Q: What are we starting from?

A: A helical minibinder of 76 residues and its target, a STAS/SEC14 domain-containing protein from candidate-phyla bacteria. All the structures and effects discussed here come from a model, so they are plausible predictions that no experiment has checked.

Q: Here is the target: MAGISFFEHKGKKILYEDYSESTPAQLPGLLAEAKKIITSRPKGSVLALVNISKTKYDRAAVAAMKDFVKDNTPYIKASAIIGMEGITEVVFKGVVAFTGRKNLVVFNDEEKAKDYLAALE

And here is the starting binder: MKLKFSAQNFHFIPLTMFIAIDYIEESGIKDEEERRKKIRELLRFVLKIMKEYFKKNGLSDEEFEELRDEFLEFFE

A model of the two together, with the target as the first chain:
Amino acid sequence: MAGISFFEHKGKKILYEDYSESTPAQLPGLLAEAKKIITSRPKGSVLALVNISKTKYDRAAVAAMKDFVKDNTPYIKASAIIGMEGITEVVFKGVVAFTGRKNLVVFNDEEKAKDYLAALE
Amino acid sequence: MKLKFSAQNFHFIPLTMFIAIDYIEESGIKDEEERRKKIRELLRFVLKIMKEYFKKNGLSDEEFEELRDEFLEFFE
């Protein structure tokens, strides 16, 4: 279920980062797998669909995510995030808007997220 | 009810900050003090949202201060 794999949608190669229902102990391994795949791609090339539905974190997992984000950012063309809810969605949307970043977007609908990623040029 | 949110809700907030800080640092803004100022403004913005949300959800001032202190430890 949880896993990191490419799939094709409307002629575009999209990396599915499925962290759904992951425990804090599982996250570092999944992040290392995702990082290896992402950093093997040309800079600015990766379209990522990121599923965080019911993902659980602790301090160590957050530290791993911090490093993961820093290392991967140069490779990401865009990320569409699904499975975010409640206060986290509110904070996330506000923070992204504050920075002016446009290549990191939250969706409540997986198909809309995939369509967004496939429409980018 | 100590808090109305899962561990995902709390720990994801500092992660959101790290995503934004990384973006600001890679943004092409050349003045280091300008980047630091933007990060401080972002921190104030996030703390305001957290306070409003958690107070509306029943946290006392003391409970929020404890949560805020735990959150700030991510940014030392």

How do they sit together?

A: The binder's first helix lies across a largely hydrophobic surface, running from the target's Y57 and T88, past M65, F92 and V95, to T99 and R101. Its second helix covers the target's helical stretch from I87 to F98. From its third helix, E73 forms a salt bridge with the target's R59.

Q: The first swap is T16I. The binder's T16, in the first helix, rests on the target's F92 and V95. What is the predicted effect on affinity?

A: It increases, and this variant becomes the running best. I16 keeps those neighbours and also reaches the target's T88 and V91. Isoleucine is branched like threonine but larger and without the hydroxyl, so it probably fills this greasy patch better.

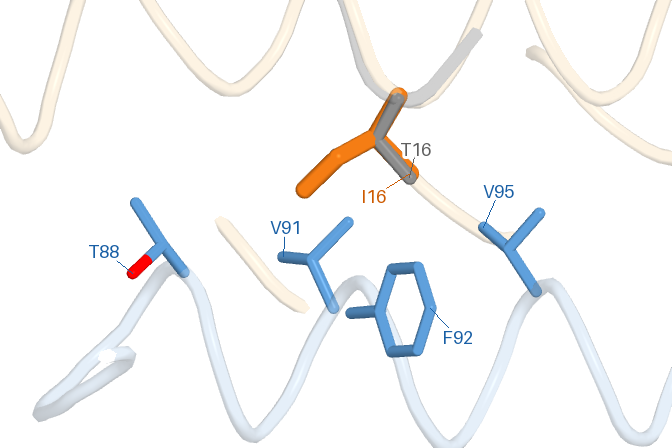
T16I beside the target's T88, V91, F92 and V95, with the old side chain gray, the new one orange and target residues blue. Throughout, dashed lines are the polar contacts of just the one model drawn; a bond that most other predictions lack is treated as absent in the text.

Q: Now take F12Y with F45A and V46L. F12 touches the target's I52, Y57, M84 and T88. In the second helix, F45 lies on the target's G94 and F98, and V46 on V91. Would this be a step backward?

A: Yes, predicted binding worsens greatly. Y12 makes a hydrogen bond to the backbone of the target's T55 but leaves I52 and M84. A45 hardly reaches the target's F98, while L46 stays on V91. Lost hydrophobic packing may be the cost, though no one swap can be blamed.

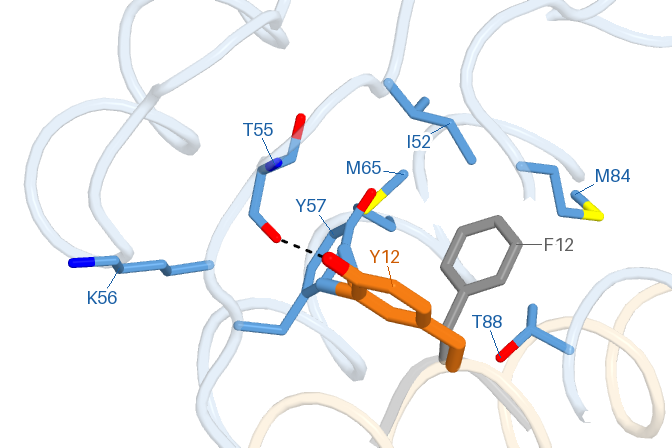
F12Y among the target's I52, T55, Y57, M84 and T88.

Q: F18, in the first helix, leans on the target's V62 and K66. Does F18P make the association less stable?

A: Yes, it is modelled as less stable. P18 meets the target's M65 and V69 instead. Proline lacks the backbone NH that a helix relies on, so it may distort the main binding helix, besides removing a large ring.

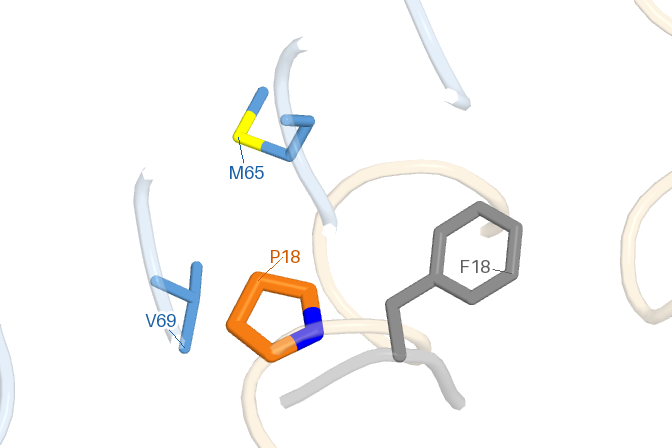
F18P near the target's M65 and V69, with the old binder laid onto the new pose.

Q: What does F12L alone do to affinity, given that the ring sits against the target's I52, Y57, M84 and T88?

A: Predicted affinity rises, so F12L joins T16I in the running best. L12 touches only the target's Y57 and T88, and the binder's H11 regains contact with the target's V62. The smaller side chain may let the helix settle more comfortably, since its own contacts don't explain the gain.

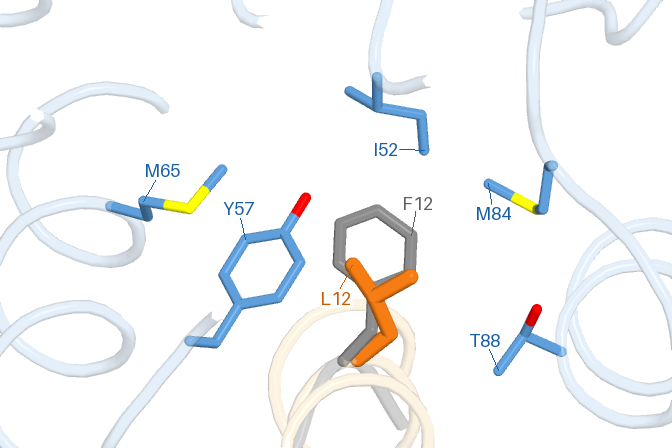
F12L with the target's I52, Y57, M65, M84 and T88.

Q: Next come Q8N, H11L and E70W together. Q8 grazes the target's T55 and Y57, H11 lies against Y57, D58, R59 and V62, and E70, in the third helix, brushes R59. Is that a setback?

A: No, the model has it as an advance, and all three enter the running best. L11 rests on the target's Y57, D58 and V62, while N8 and W70 remain marginal. The binder's F10 and I13 pick up the target's I87 and T88, respectively. Leucine plausibly suits the nonpolar Y57 and V62, but the credit belongs to the set.

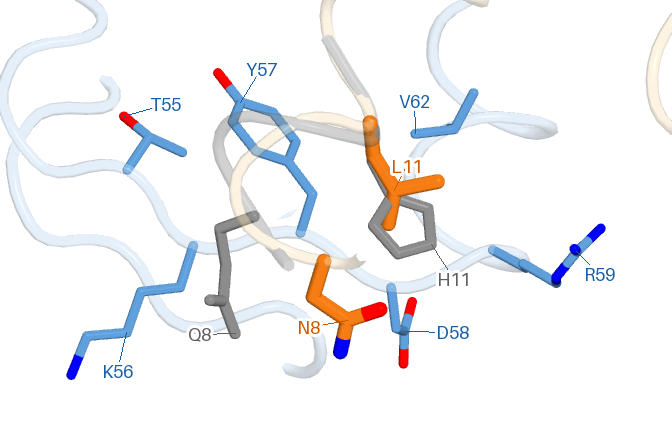
H11L and Q8N near the target's T55, Y57, D58, R59 and V62.

Q: The binder's I13 now sits on the target's I87 and T88. Does I13A loosen the complex?

A: Yes, predicted stability falls sharply. A13 only skims the target's T88, and the binder's L11 and L42 lose contacts too. A methyl group seems too small to hold this hydrophobic spot.

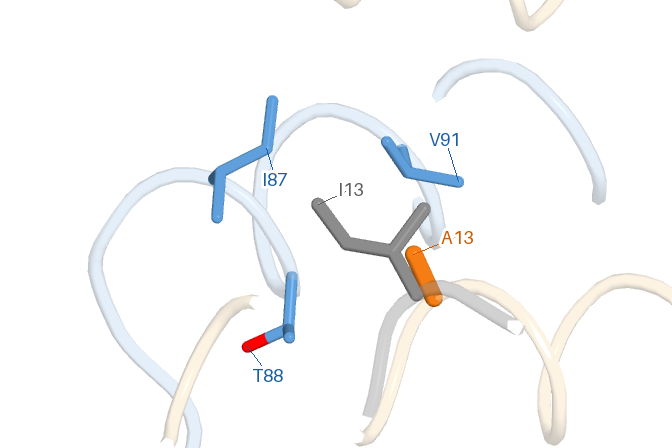
I13A beside the target's I87, T88 and V91.

Q: Consider I13E, D22K and E41K. I13 covers the target's I87 and T88, D22 meets K70, and E41, in the second helix, touches F98. How does affinity respond?

A: It is predicted to drop a long way, and the binder shifts position. E13 merely grazes the target's Y57, K41 nearly loses F98, and K22 ends up near the like-charged R101. Both a charge at a hydrophobic contact and repulsion could contribute.

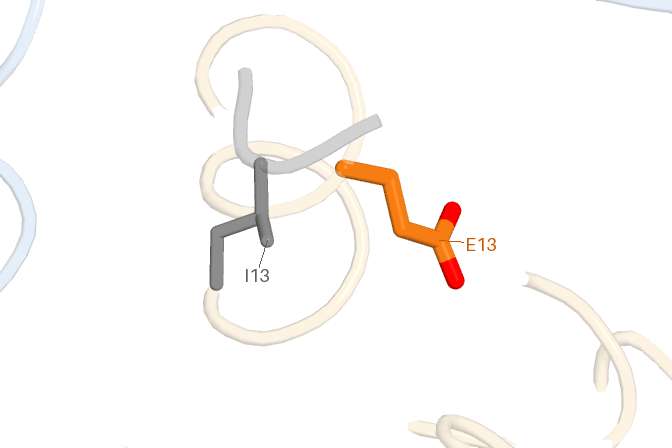
I13E with the old binder laid onto the new pose and no target residue close enough to draw.

Q: L12 contacts the target's Y57 and T88. Would L12M lose ground?

A: No, in the predictions it is more like standing still, and leucine stays. M12 adds the target's I52, while the binder's I13 slips off the target's T88. A flexible, medium-sized hydrophobic side chain appears to serve about as well here.

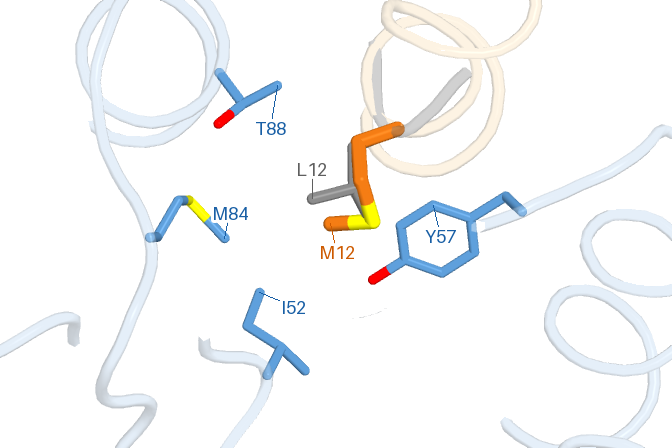
L12M among the target's I52, Y57, M84 and T88.

Q: What about F18L, Y23D and W70E? F18 rests on the target's K66, Y23 at the far end of the first helix lies on T99 and R101, and W70 brushes R59. Is the association less stable?

A: Yes, stability is expected to fall. L18 keeps the target's K66, and E70 has no lasting contact. D23 forms a salt bridge with the target's R101, but both it and the binder's I24 let go of T99. The charge pair may not repay the lost packing, though the three swaps can't be separated.

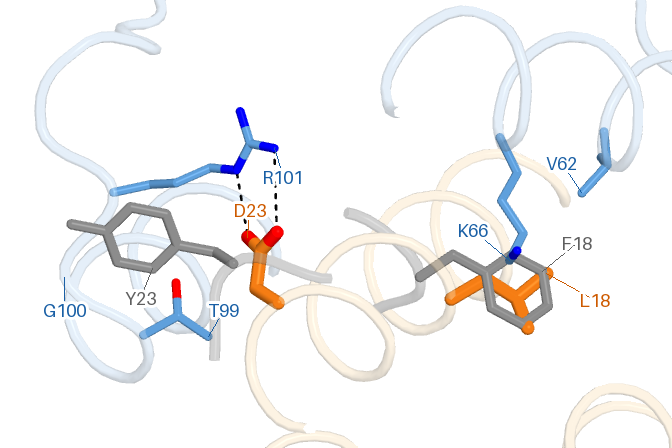
Y23D and F18L with the target's V62, K66, T99 and R101.

Q: Take L11F, I13E and D22I. L11 touches the target's Y57, D58 and V62, I13 touches I87 and T88, and D22 touches K70. What happens to affinity?

A: Predicted affinity is far lower, and the model finds no reliable placement for the binder, so there are no new contacts to interpret. I13E is a suspect, since it appears in an earlier poor variant, but it is never tried alone.

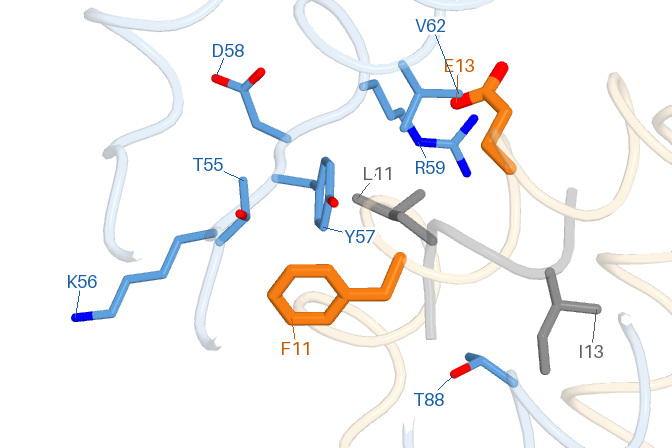
L11F and I13E near the target's Y57, D58, V62 and T88, with the variant laid onto the earlier design's pose.

Q: L15, midway along the first helix, fits against the target's M65 and K66. Would L15F be a step backward?

A: Yes, a large one by the prediction. F15 keeps the target's M65 but trades K66 for V69, and new contacts appear elsewhere on the binder. The rigid ring may nudge the helix out of its preferred seat, although the contacts alone don't account for so large a loss.

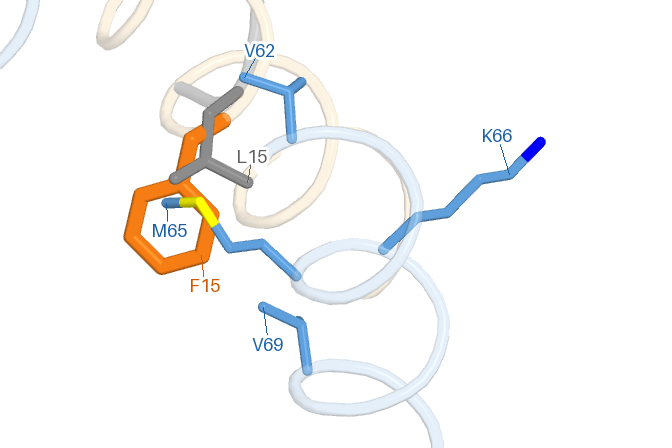
L15F against the target's V62, M65, K66 and V69.

Q: Now L15S comes with E41K and F74M. L15 lies on the target's M65 and K66, E41 on F98, and the third helix's F74 on R59. Does the complex become less stable?

A: Yes, much less stable in the model. S15 retains only the target's M65, K41 stays on F98, and M74 moves to V62. A small polar serine probably underfills the space that leucine occupies, but the other swaps may share the blame.

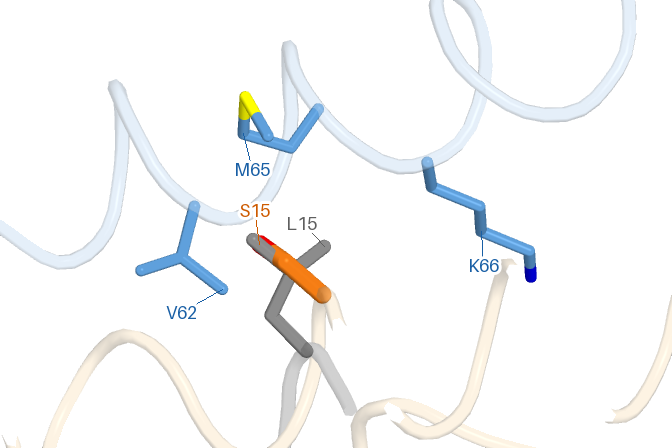
L15S by the target's V62, M65 and K66.

Q: Y23 lies along the target's T99 and R101. How does Y23K affect affinity?

A: Computed affinity decreases steeply. K23 scarcely touches the target's T99, and the binder's I24 loses that contact as well. Lysine's charge is unhelpful near the target's R101, but the variant with aspartate also fares poorly, so the missing ring is probably part of the reason.

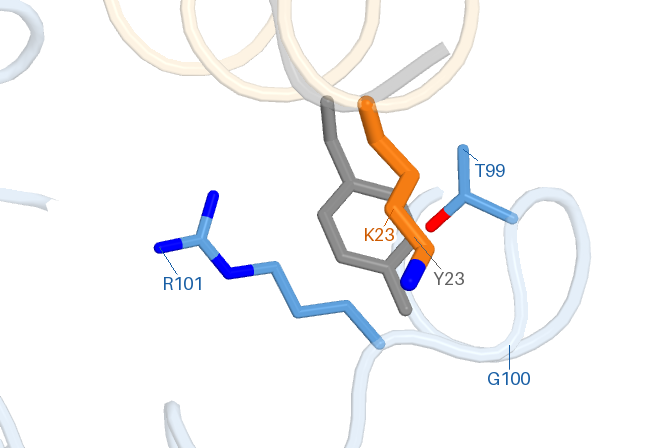
Y23K near the target's T99, G100 and R101.

Q: E41 touches the target's F98. Is E41D a move in the wrong direction?

A: No, predicted binding stays about level, and the swap isn't kept. D41 still reaches the target's F98 with the same charge, so the length of this side chain seems to matter little.

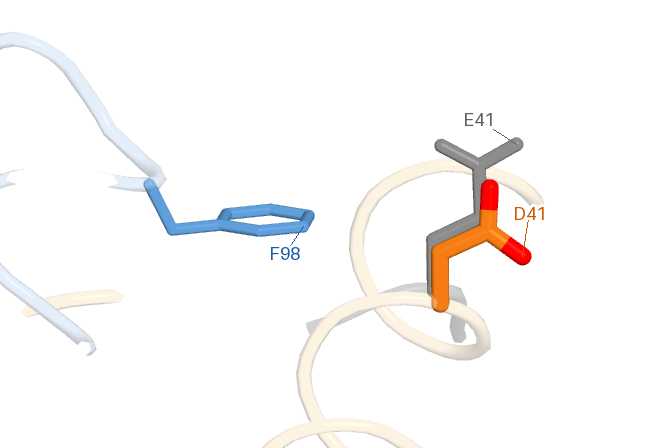
E41D next to the target's F98.

Q: Its neighbour L42 nestles against the target's V95 and F98. Does L42F weaken the association?

A: Yes, it is predicted to be far weaker. F42 touches the same residues, but the binder's L11, I16 and E41 lose the target's V62, V91 and F98, respectively. The bulkier ring may prop the two surfaces apart.

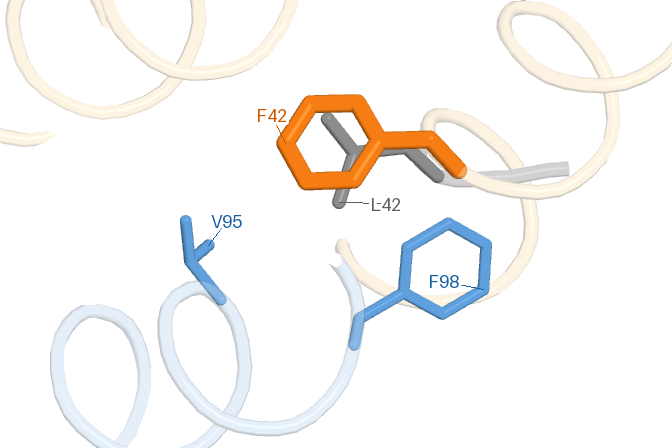
L42F against the target's V95 and F98.

Q: Suppose L11E, I16V and F18W come together. L11 contacts the target's Y57, D58 and V62, I16 spans T88, V91, F92 and V95, and F18 meets K66. What is the effect on affinity?

A: The model expects a decrease. E11 keeps only the target's Y57, V16 gives up T88 and V91, and W18 stays on K66. Valine thus has the same limited reach as the original threonine, and glutamate may sit badly near the target's D58. Neither effect is isolated.

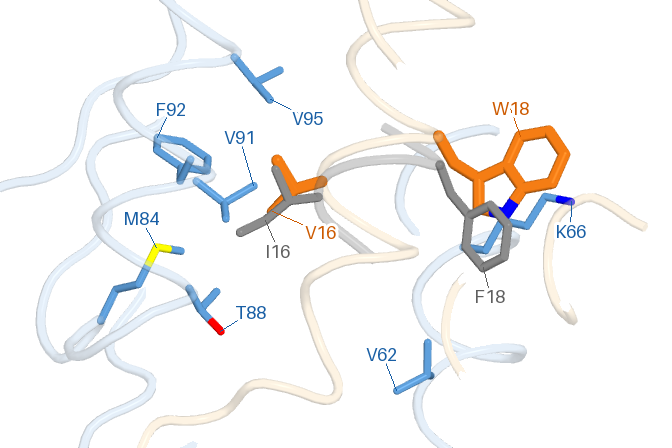
I16V and F18W with the target's V62, K66, T88, V91, F92 and V95.

Q: I49, in the second helix, only skirts the target's I87, V90 and V91. Would I49L set the binder back?

A: No, predicted binding hardly moves, and isoleucine stays. L49 settles on the target's V90, but exchanging similar side chains at this light contact apparently gains little.

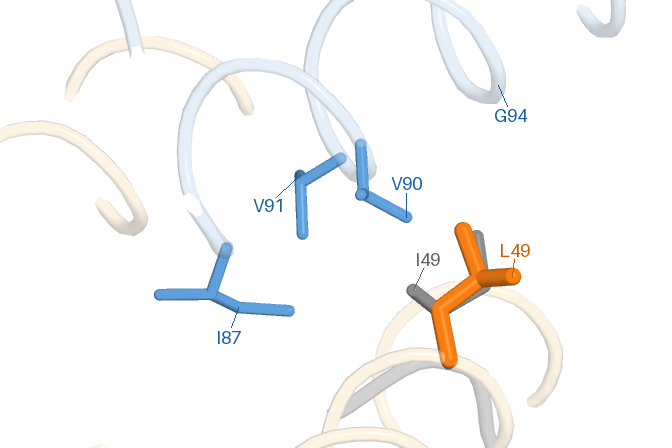
I49L near the target's I87, V90, V91 and G94.

Q: R35, also in the second helix, has no consistent contact with the target. Does R35K reduce stability?

A: No, modelled stability is about the same, and the running best is unchanged. K35 keeps the positive charge and also stays clear of the target, which probably explains the result.

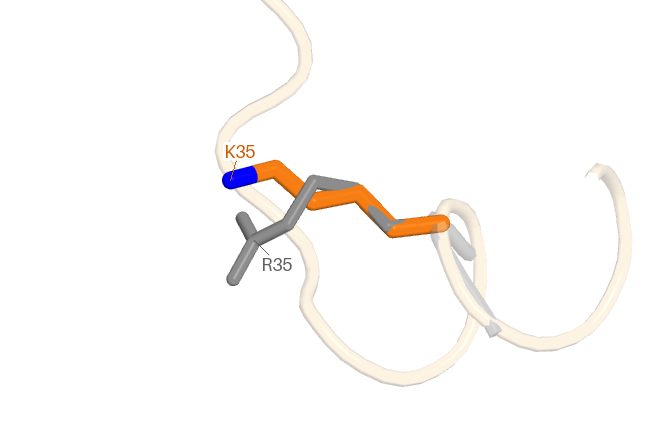
R35K, with no target residue close enough to draw.

Q: F45 covers the target's G94 and F98. What does F45W do to affinity?

A: It lowers predicted affinity. W45 stays over the target's G94 but exchanges F98 for V91, and the binder's I13 and F54 both lose the target's I87. Glycine leaves room for a flat ring, but the larger indole seems to disturb the surrounding fit.

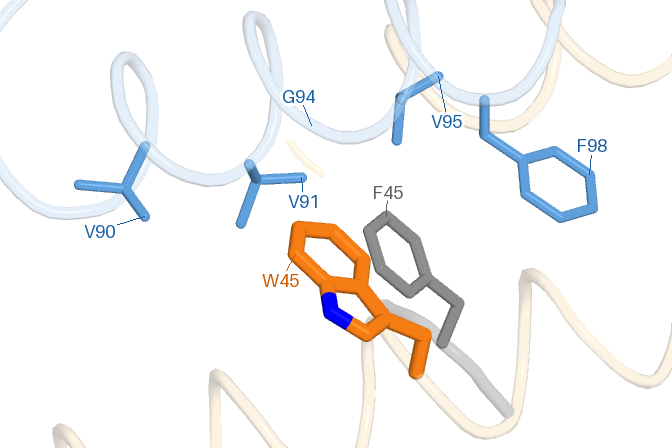
F45W over the target's V90, V91, G94, V95 and F98.

Q: Which design comes out best overall?

A: The one carrying Q8N, H11L, F12L, T16I and E70W. It is predicted to bind far better than the start, with a confidently modelled interface. Its sequence is: MKLKFSANNFLLIPLIMFIAIDYIEESGIKDEEERRKKIRELLRFVLKIMKEYFKKNGLSDEEFEELRDWFLEFFE

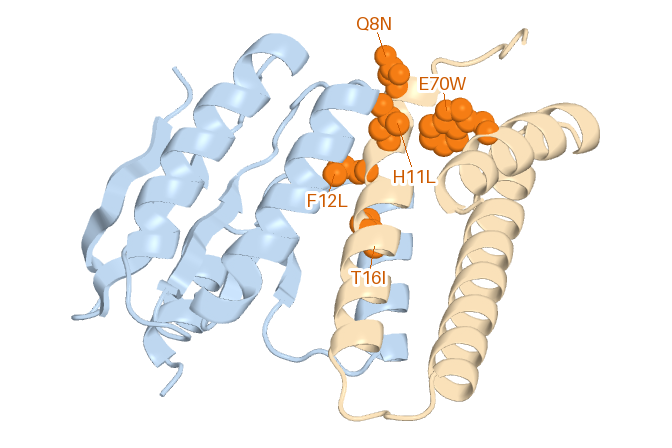
The whole final complex, with the target pale blue, the binder pale orange and side chains that differ from the start as orange spheres.

Q: So what does this target want from a binder?

A: The predictions favor a first helix lined with medium-sized hydrophobic side chains. That means isoleucine at 16 for the target's T88, V91, F92 and V95, isoleucine at 13 for I87 and T88, leucine or methionine at 12 for Y57 and T88, and leucine at 15 for M65 and K66. Leucine at 11 also looks suitable, though it is supported only in combination. They favor keeping tyrosine at 23 against the target's T99 and R101, and, in the second helix, leucine at 42 and phenylalanine at 45 around the target's F98. Positions 35, 41 and 49 tolerate the conservative swaps tried.

They disfavor bulkier side chains at 15, 42 and 45, alanine at 13, proline at 18 and lysine at 23. Variants that put a charge on the hydrophobic face also fare poorly, always in company with other swaps. In these models, a close fit of size and shape appears to matter more than an added polar contact.